Interviewer: The site on this bacteriocin immunity protein from Lactiplantibacillus fabifermentans mixes aromatic and aliphatic side chains with polar helix surface and a loop rich in glycine and tyrosine. How does a 74-residue minibinder satisfy all three?

The target sequence is: MRSEAKGIVRALYDDLSQAPVAGTADIMEVLGKVMQRLNDPDQSEVKIINRLAGYIAFTVFTNKIRFTKTQNLLVSQLMSAADNGLYQGNYGDKSWF

The starting binder is: SKKEELEAKLKKLEEYEIALMYHVQLNEDNAETYKEAGDEEMAEKSAQKADKKRGELKEARAKIEEVKEQIAAV

The predicted pose of the binder on its target:
């Protein structure tokens, strides 16, 4: 079950490349790493996508990053694809990826 | 120690609270975007998601207070 989530990650990455947003360099790096991890069949898509969703939510809110309307809709699709577990912790840790 | 375990739990809950605040904001903004685009069905779905996340946020805040009381009792 990797095709829908990977497509959303790619679409968000591509949109941010074409419509850059201040303060998103670390998010772009993480999205690129996630796309690479999702190419590896031994990697858990669920774990990776859940961690990514938490990272984005925490980072965007705390750093007051303002996505475009289109980017917000893509982020919402990503959040819906995630299995939003309670108490995930360490959301701001870029180094996990 | 029990206190260290509770403090780690509190930190995770506080990070989760921040993520929930973002989800509320995101869904409220998306509801407005869909309304501006004339998509009333998706606007209502986004507003309902924001309401659900507000409920989850209230629950997380209650749990945070409970854990703070537990830490104070140690």
């Amino acid at each position: 079950m990797r095709s829908e989530a990977k497509g959303i990650v790619r679409a968000l990455y591509d949109d941010l490349s074409q419509a850059p947003v201040a303060g998103t360099a670390d998010i772009m790096e993480v999205l690129g790493k996630v796309m690479q991890r999702l190419n590896d069949p031994d990697q858990s898509e669920v774990k990776i996508i859940n961690r990514l969703a938490g990272y984005i939510a925490f980072t965007v809110f705390t750093n007051k990053i303002r996505f475009t309307k289109t980017q917000n809709l893509l982020v919402s699709q990503l959040m819906s694809a995630a299995d939003n577990g309670l108490y995930q912790g360490n959301y701001g840790d870029k180094s996990w990826f | 120690s029990k206190k260290e375990e509770l403090e780690a739990k509190l930190k995770k809950l506080e990070e989760y609270e921040i993520a929930l605040m973002y989800h509320v904001q995101l869904n409220e903004d998306n509801a407005e975007t869909y309304k501006e685009a004339g998509d009333e069905e998706m606007a209502e779905k986004s507003a309902q998601k924001a309401d659900k996340k507000r409920g989850e946020l209230k629950e997380a805040r209650a749990k945070i207070e409970e854990v703070k009381e537990q830490i104070a009792a140690v």

Designer: Mostly through its first helix. Every swap is in the binder, and each design is compared with the running best. All structures and outcomes here are inferred by computation, not measured.

Interviewer: How would you tag Tyr22His: better, worse or a tie?

Designer: Far worse, as predicted. Binder Tyr22 lies against target Ala57, Val60, Phe61, Val75 and Met79. Histidine keeps only the first three, so its smaller, more polar ring probably fills this hydrophobic pocket poorly.

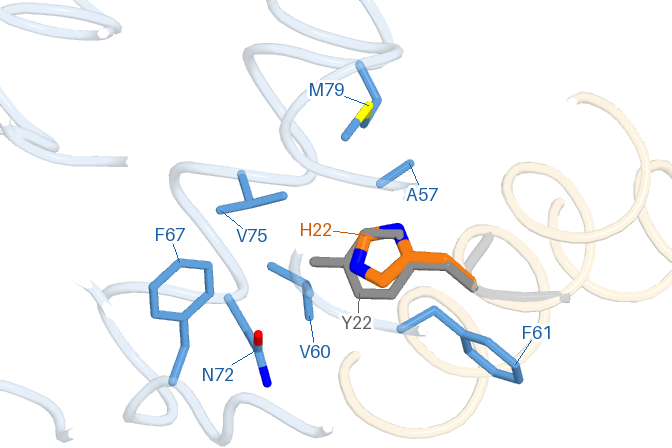
Tyr22His near target Ala57, Val60, Phe61, Val75 and Met79, with the old side chain gray, the new one orange and target residues blue. In every panel, a dashed line is a polar contact in that particular model; the description keeps to bonds found in a majority of the models.

Interviewer: What does Glu15Asp+Asn30Leu+Glu36Ser do to affinity?

Designer: Predicted affinity holds steady. Asp15 loses glutamate's hydrogen bonds to the backbone of target Asn90 and Tyr91, Leu30 keeps the same neighbors, and Ser36 gives up the salt bridge to target Lys69. Those polar links look dispensable, unless the swaps offset each other.

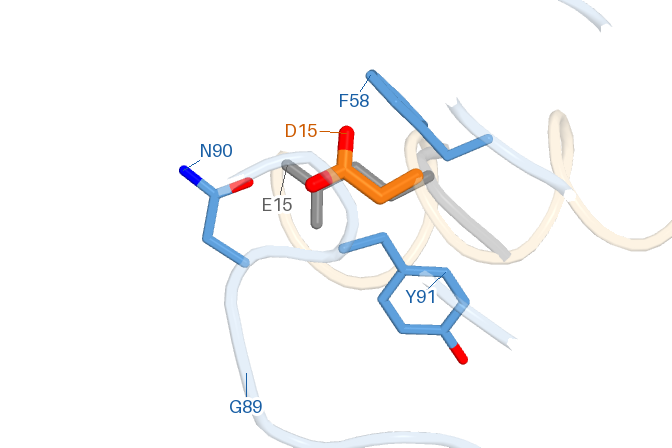
Glu15Asp beside target Phe58, Gly89, Asn90 and Tyr91.

Interviewer: Should I expect Glu15Asn+Tyr16Ile+Met21Val to leave binding intact or change it?

Designer: Expect a change for the worse. Asn15 touches only target Tyr91, Ile16 trades target Leu86 for Tyr87, and Val21 lacks methionine's steady contact with target Phe61. Binder Ile18 and Tyr22 also lose some packing. Thinner hydrophobic coverage may be responsible, but no single swap can be blamed.

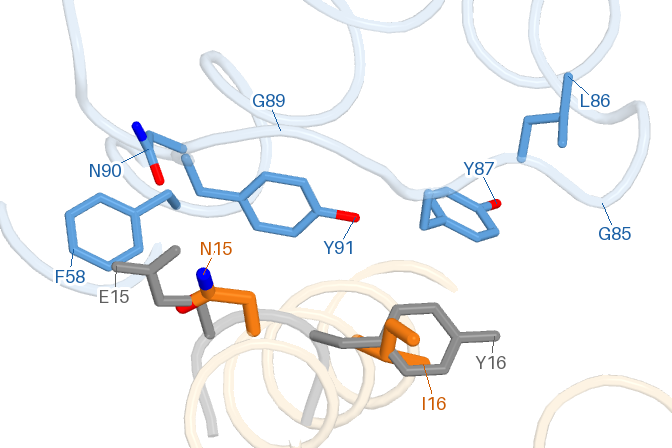
Glu15Asn and Tyr16Ile near target Phe58, Leu86, Tyr87 and Tyr91.

Interviewer: Tell me what Lys12Asn+Glu15Ser+Ala19Val does to affinity.

Designer: It raises predicted affinity, and this becomes the running best. Asn12 settles against target Gly89, which lysine only grazes. Ser15 rests on target Phe58 and Tyr91 without glutamate's hydrogen bonds. Val19 adds target Ala57 and Phe58 to alanine's contact with Tyr91. Its extra methyl groups plausibly fill a gap, though the credit belongs to all three together.

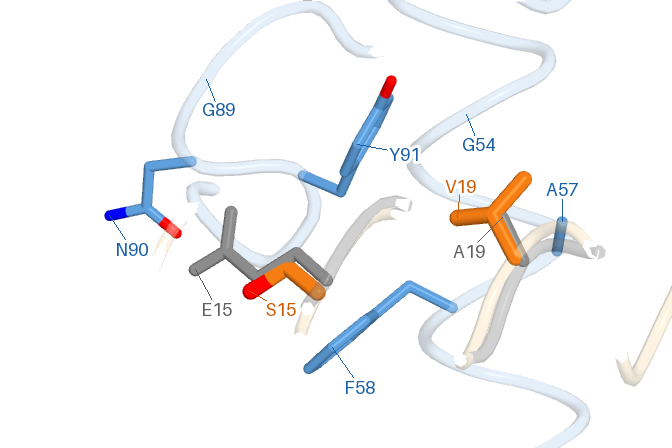
Glu15Ser and Ala19Val near target Ala57, Phe58, Gly89 and Tyr91.

Interviewer: With those three carried forward, is His23Val better, worse or a tie?

Designer: Worse, by prediction. Both side chains touch target Met79, so the contacts don't explain the drop.

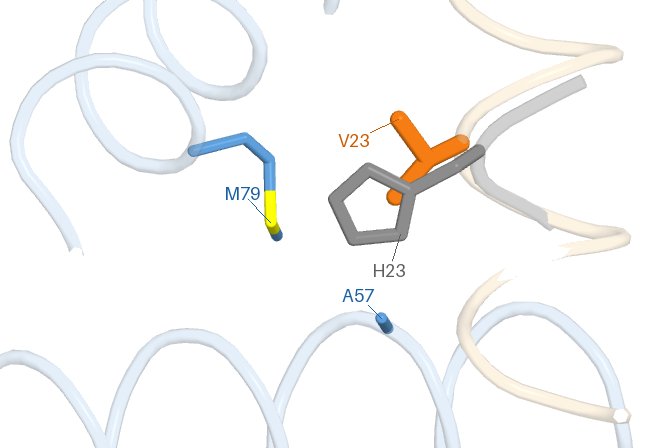
His23Val beside target Ala57 and Met79.

Interviewer: What does Tyr16Arg+Val19Ala+Glu36Gln do to affinity?

Designer: It lowers predicted affinity sharply. Arg16 only brushes target Tyr91, where tyrosine rests on both Tyr87 and Tyr91. Ala19 gives up valine's packing, just skimming target Ala57, and Gln36 turns the salt bridge with target Lys69 into a hydrogen bond. This fits a useful role for Val19 without isolating it.

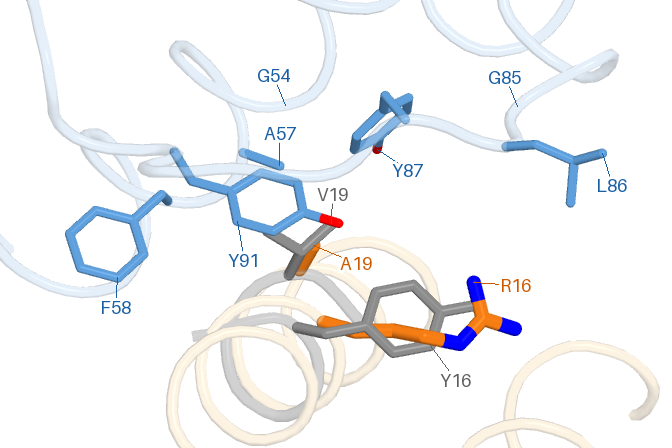
Val19Ala and Tyr16Arg near target Ala57, Phe58, Tyr87 and Tyr91.

Interviewer: Should I expect Tyr16Asp to change binding?

Designer: Expect it to stay about intact. Aspartate replaces the ring's packing on target Tyr87 and Tyr91 with a hydrogen bond to Tyr91, while binder Asn12 and Ser15 each lose a contact. The aromatic ring seems unnecessary here.

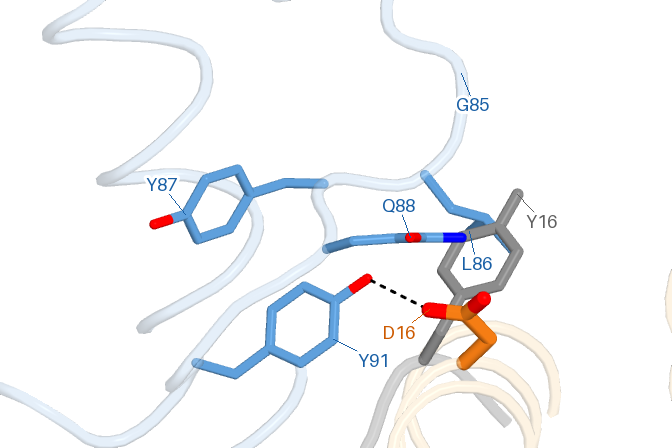
Tyr16Asp beside target Tyr87 and Tyr91.

Interviewer: Tell me what Asn30Ser does to affinity.

Designer: It leaves predicted affinity essentially unchanged. In the running best, Asn30 hydrogen-bonds to the backbone of target Asn72 and to Ser76, and touches Leu73. The shorter serine hardly reaches them, while binder Leu26 picks up target Met79. Those hydrogen bonds may add little, since water can satisfy the same groups.

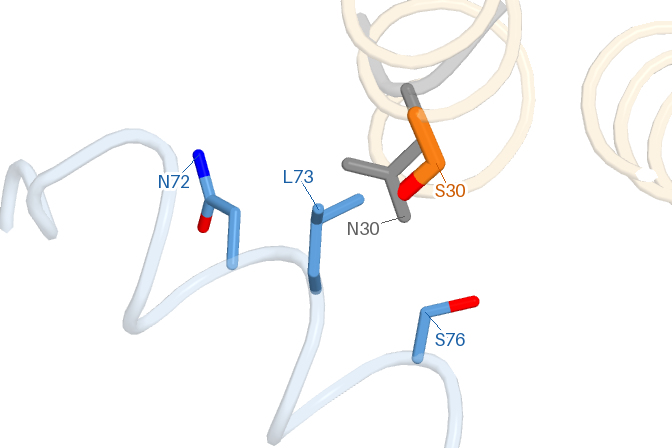
Asn30Ser beside target Asn72, Leu73 and Ser76.

Interviewer: Which tag does Met21Leu get?

Designer: A predicted tie. Leucine covers target Phe61 as methionine does, suggesting that either hydrophobic side chain has enough reach.

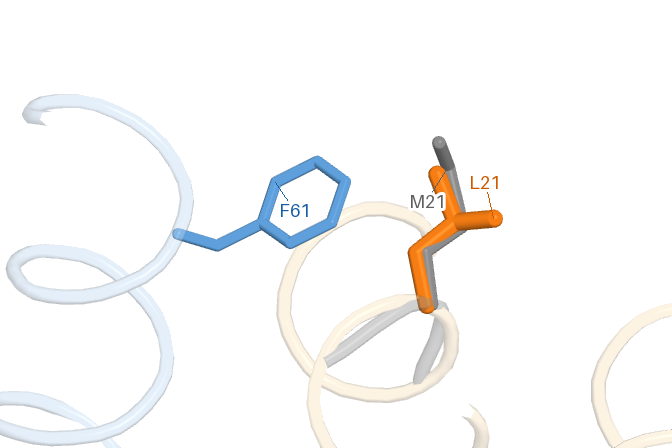
Met21Leu against target Phe61.

Interviewer: What does Tyr22Phe+His23Phe+Lys49Tyr do to affinity?

Designer: Predicted affinity falls steeply. Phe22 keeps tyrosine's contacts and adds target Met79, and Phe23 extends from Met79 to target Ala57 and Leu86. On the binder's second helix, Tyr49 loses lysine's hydrogen bond to target Ser80. That loss, the missing hydroxyl at 22 or crowding at 23 could each outweigh the added packing.

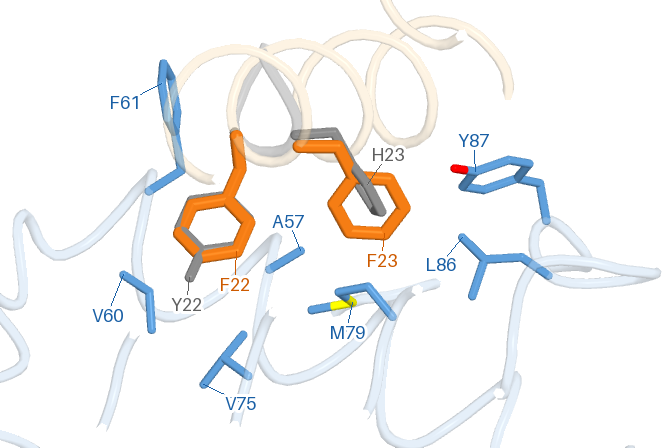
Tyr22Phe and His23Phe near target Ala57, Phe61, Val75, Met79 and Leu86.

Interviewer: Would Tyr16His leave binding intact or change it?

Designer: It leaves modelled binding roughly intact. Histidine touches target Leu86 instead of Tyr87 and Tyr91, and binder Asn12 slips off target Gly89. Again, tyrosine's packing appears replaceable.

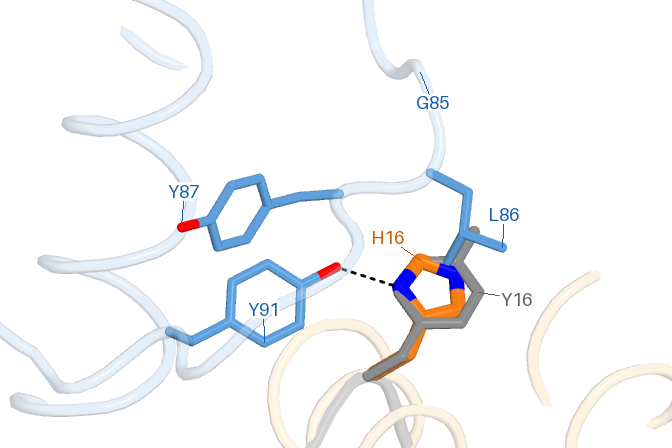
Tyr16His near target Leu86, Tyr87 and Tyr91.

Interviewer: Tell me what Tyr22Trp does to affinity.

Designer: It lowers predicted affinity greatly. Tryptophan retains target Ala57, Val60, Phe61 and Val75 and adds Met79, so lost contacts are not the explanation. With histidine also faring badly, I infer that the pocket suits tyrosine's particular shape and chemistry.

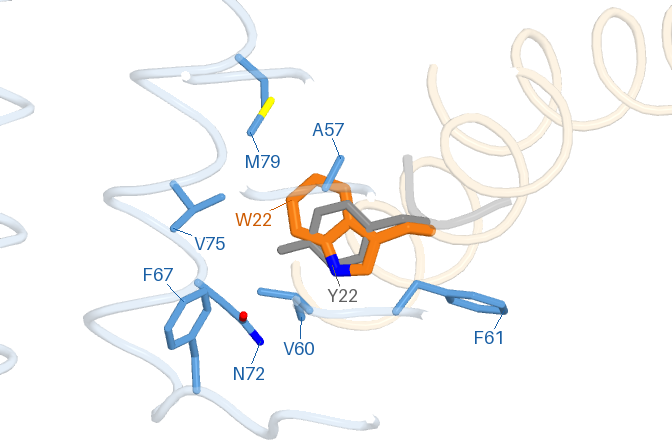
Tyr22Trp among target Ala57, Val60, Phe61, Val75 and Met79.

Interviewer: Is Ile18Phe better, worse or a tie?

Designer: The prediction is worse. Ile18 nestles against target Phe58, Phe61 and Thr62. Phenylalanine keeps the two rings but loses Thr62, perhaps because a flat ring fits less snugly than a compact, branched chain.

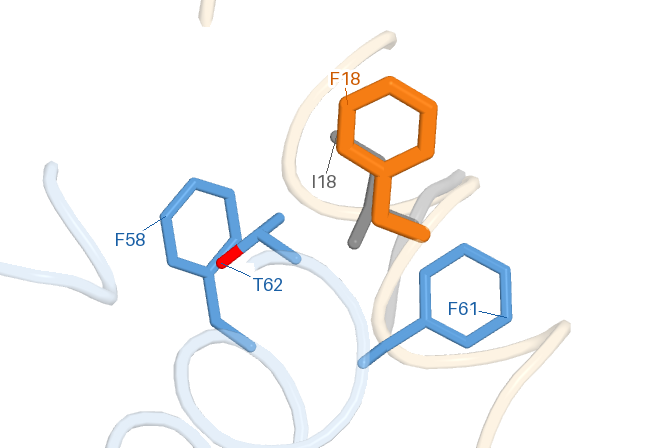
Ile18Phe against target Phe58, Phe61 and Thr62.

Interviewer: And what does Ile18Gly do to affinity?

Designer: It causes a large predicted drop. Of isoleucine's three partners, only target Phe61 remains, faintly. Removing the side chain probably leaves that hydrophobic patch uncovered.

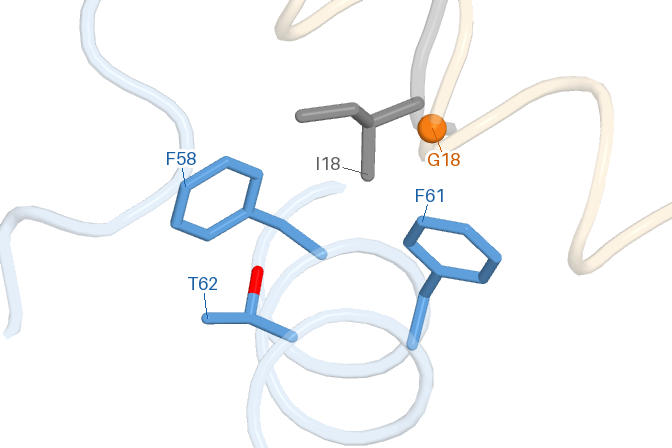
Ile18Gly beside target Phe58, Phe61 and Thr62.

Interviewer: Should I expect Asn12Asp+Met21Gly+Tyr34Phe to change binding?

Designer: Expect it to become much weaker. Asp12 moves from target Gly89 to Tyr87, making a backbone hydrogen bond, and Phe34 stays on target Leu73. Gly21 all but loses target Phe61. That is a plausible cause, as the design containing Val21 also loses this contact and ranks lower, but neither swap appears alone.

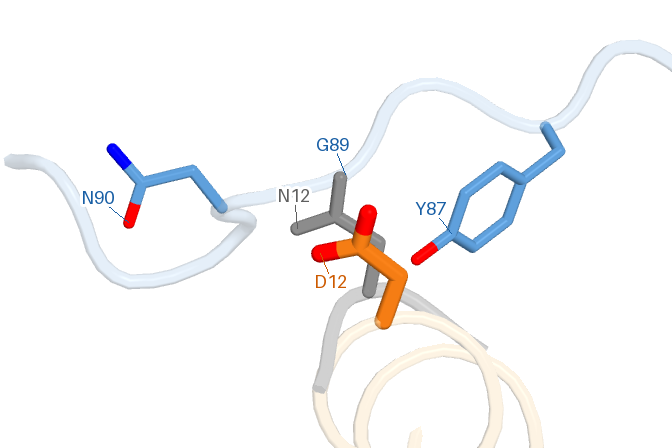
Asn12Asp near target Tyr87, Gly89 and Asn90.

Interviewer: Tell me what Leu26Met does to affinity.

Designer: It lowers predicted affinity. Both residues touch target Val75 and Ser76, but methionine exchanges Asn72 for Met79. Branched leucine may fit this stretch of helix better than a flexible chain.

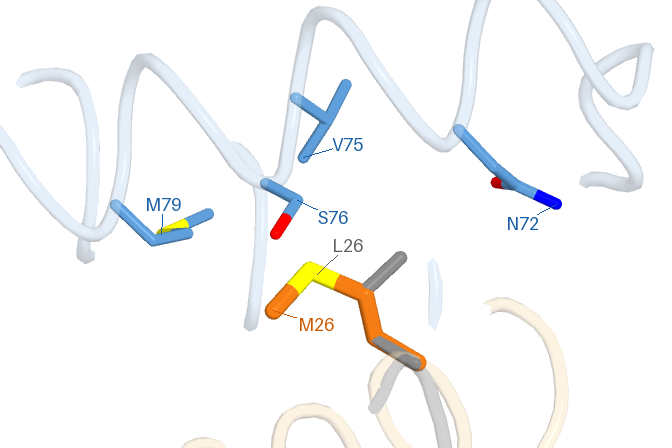
Leu26Met near target Asn72, Val75, Ser76 and Met79.

Interviewer: How would you tag Tyr16Gly?

Designer: Better, as predicted, so it becomes the running best. Glycine scarcely touches target Tyr87 and Tyr91, yet its neighbors gain. Binder Asn12 and Ser15 hydrogen-bond to the backbone of target Gly89, and binder Leu13 meets target Gln88. Removing the side chain may let the loop settle closer, which even aspartate and histidine apparently don't allow.

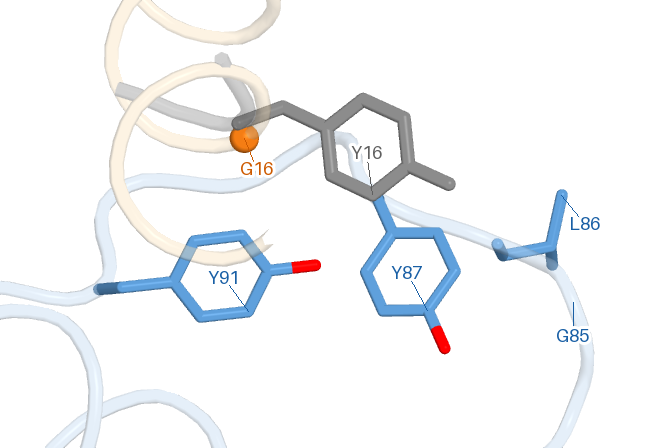
Tyr16Gly beside target Gly85, Leu86, Tyr87 and Tyr91.

Interviewer: Which design is best overall?

Designer: That one, which carries Lys12Asn+Glu15Ser+Tyr16Gly+Ala19Val. It is predicted to bind better than the start, with a confidently modelled interface.

Its sequence is: SKKEELEAKLKNLESGEIVLMYHVQLNEDNAETYKEAGDEEMAEKSAQKADKKRGELKEARAKIEEVKEQIAAV

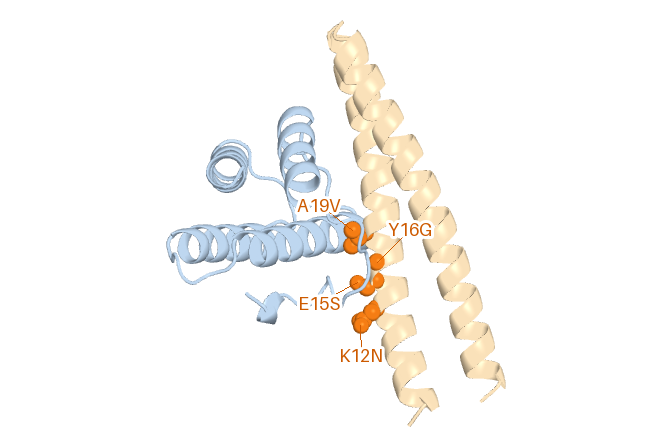
The final complex, with the target pale blue, the binder pale orange and side chains that differ from the start as orange spheres.

Interviewer: So what does this target want from a binder?

Designer: The predictions favor a closely fitted hydrophobic center. That means binder Tyr22 in the pocket of target Ala57, Val60, Phe61, Val75 and Met79, branched Ile18 against target Phe58, Phe61 and Thr62, and binder Leu26 and His23 retained. Methionine or leucine at binder position 21 covers target Phe61, and Val19 probably helps beside target Ala57 and Phe58.

Facing the target loop from Tyr87 to Tyr91, they favor small residues: glycine at binder position 16, alongside Asn12 and Ser15, which arrive together with Val19. Binder positions 30 and 36 look more tolerant.

They argue against replacing Tyr22, stripping side chains from the center, or adding bulk there merely to gain contacts.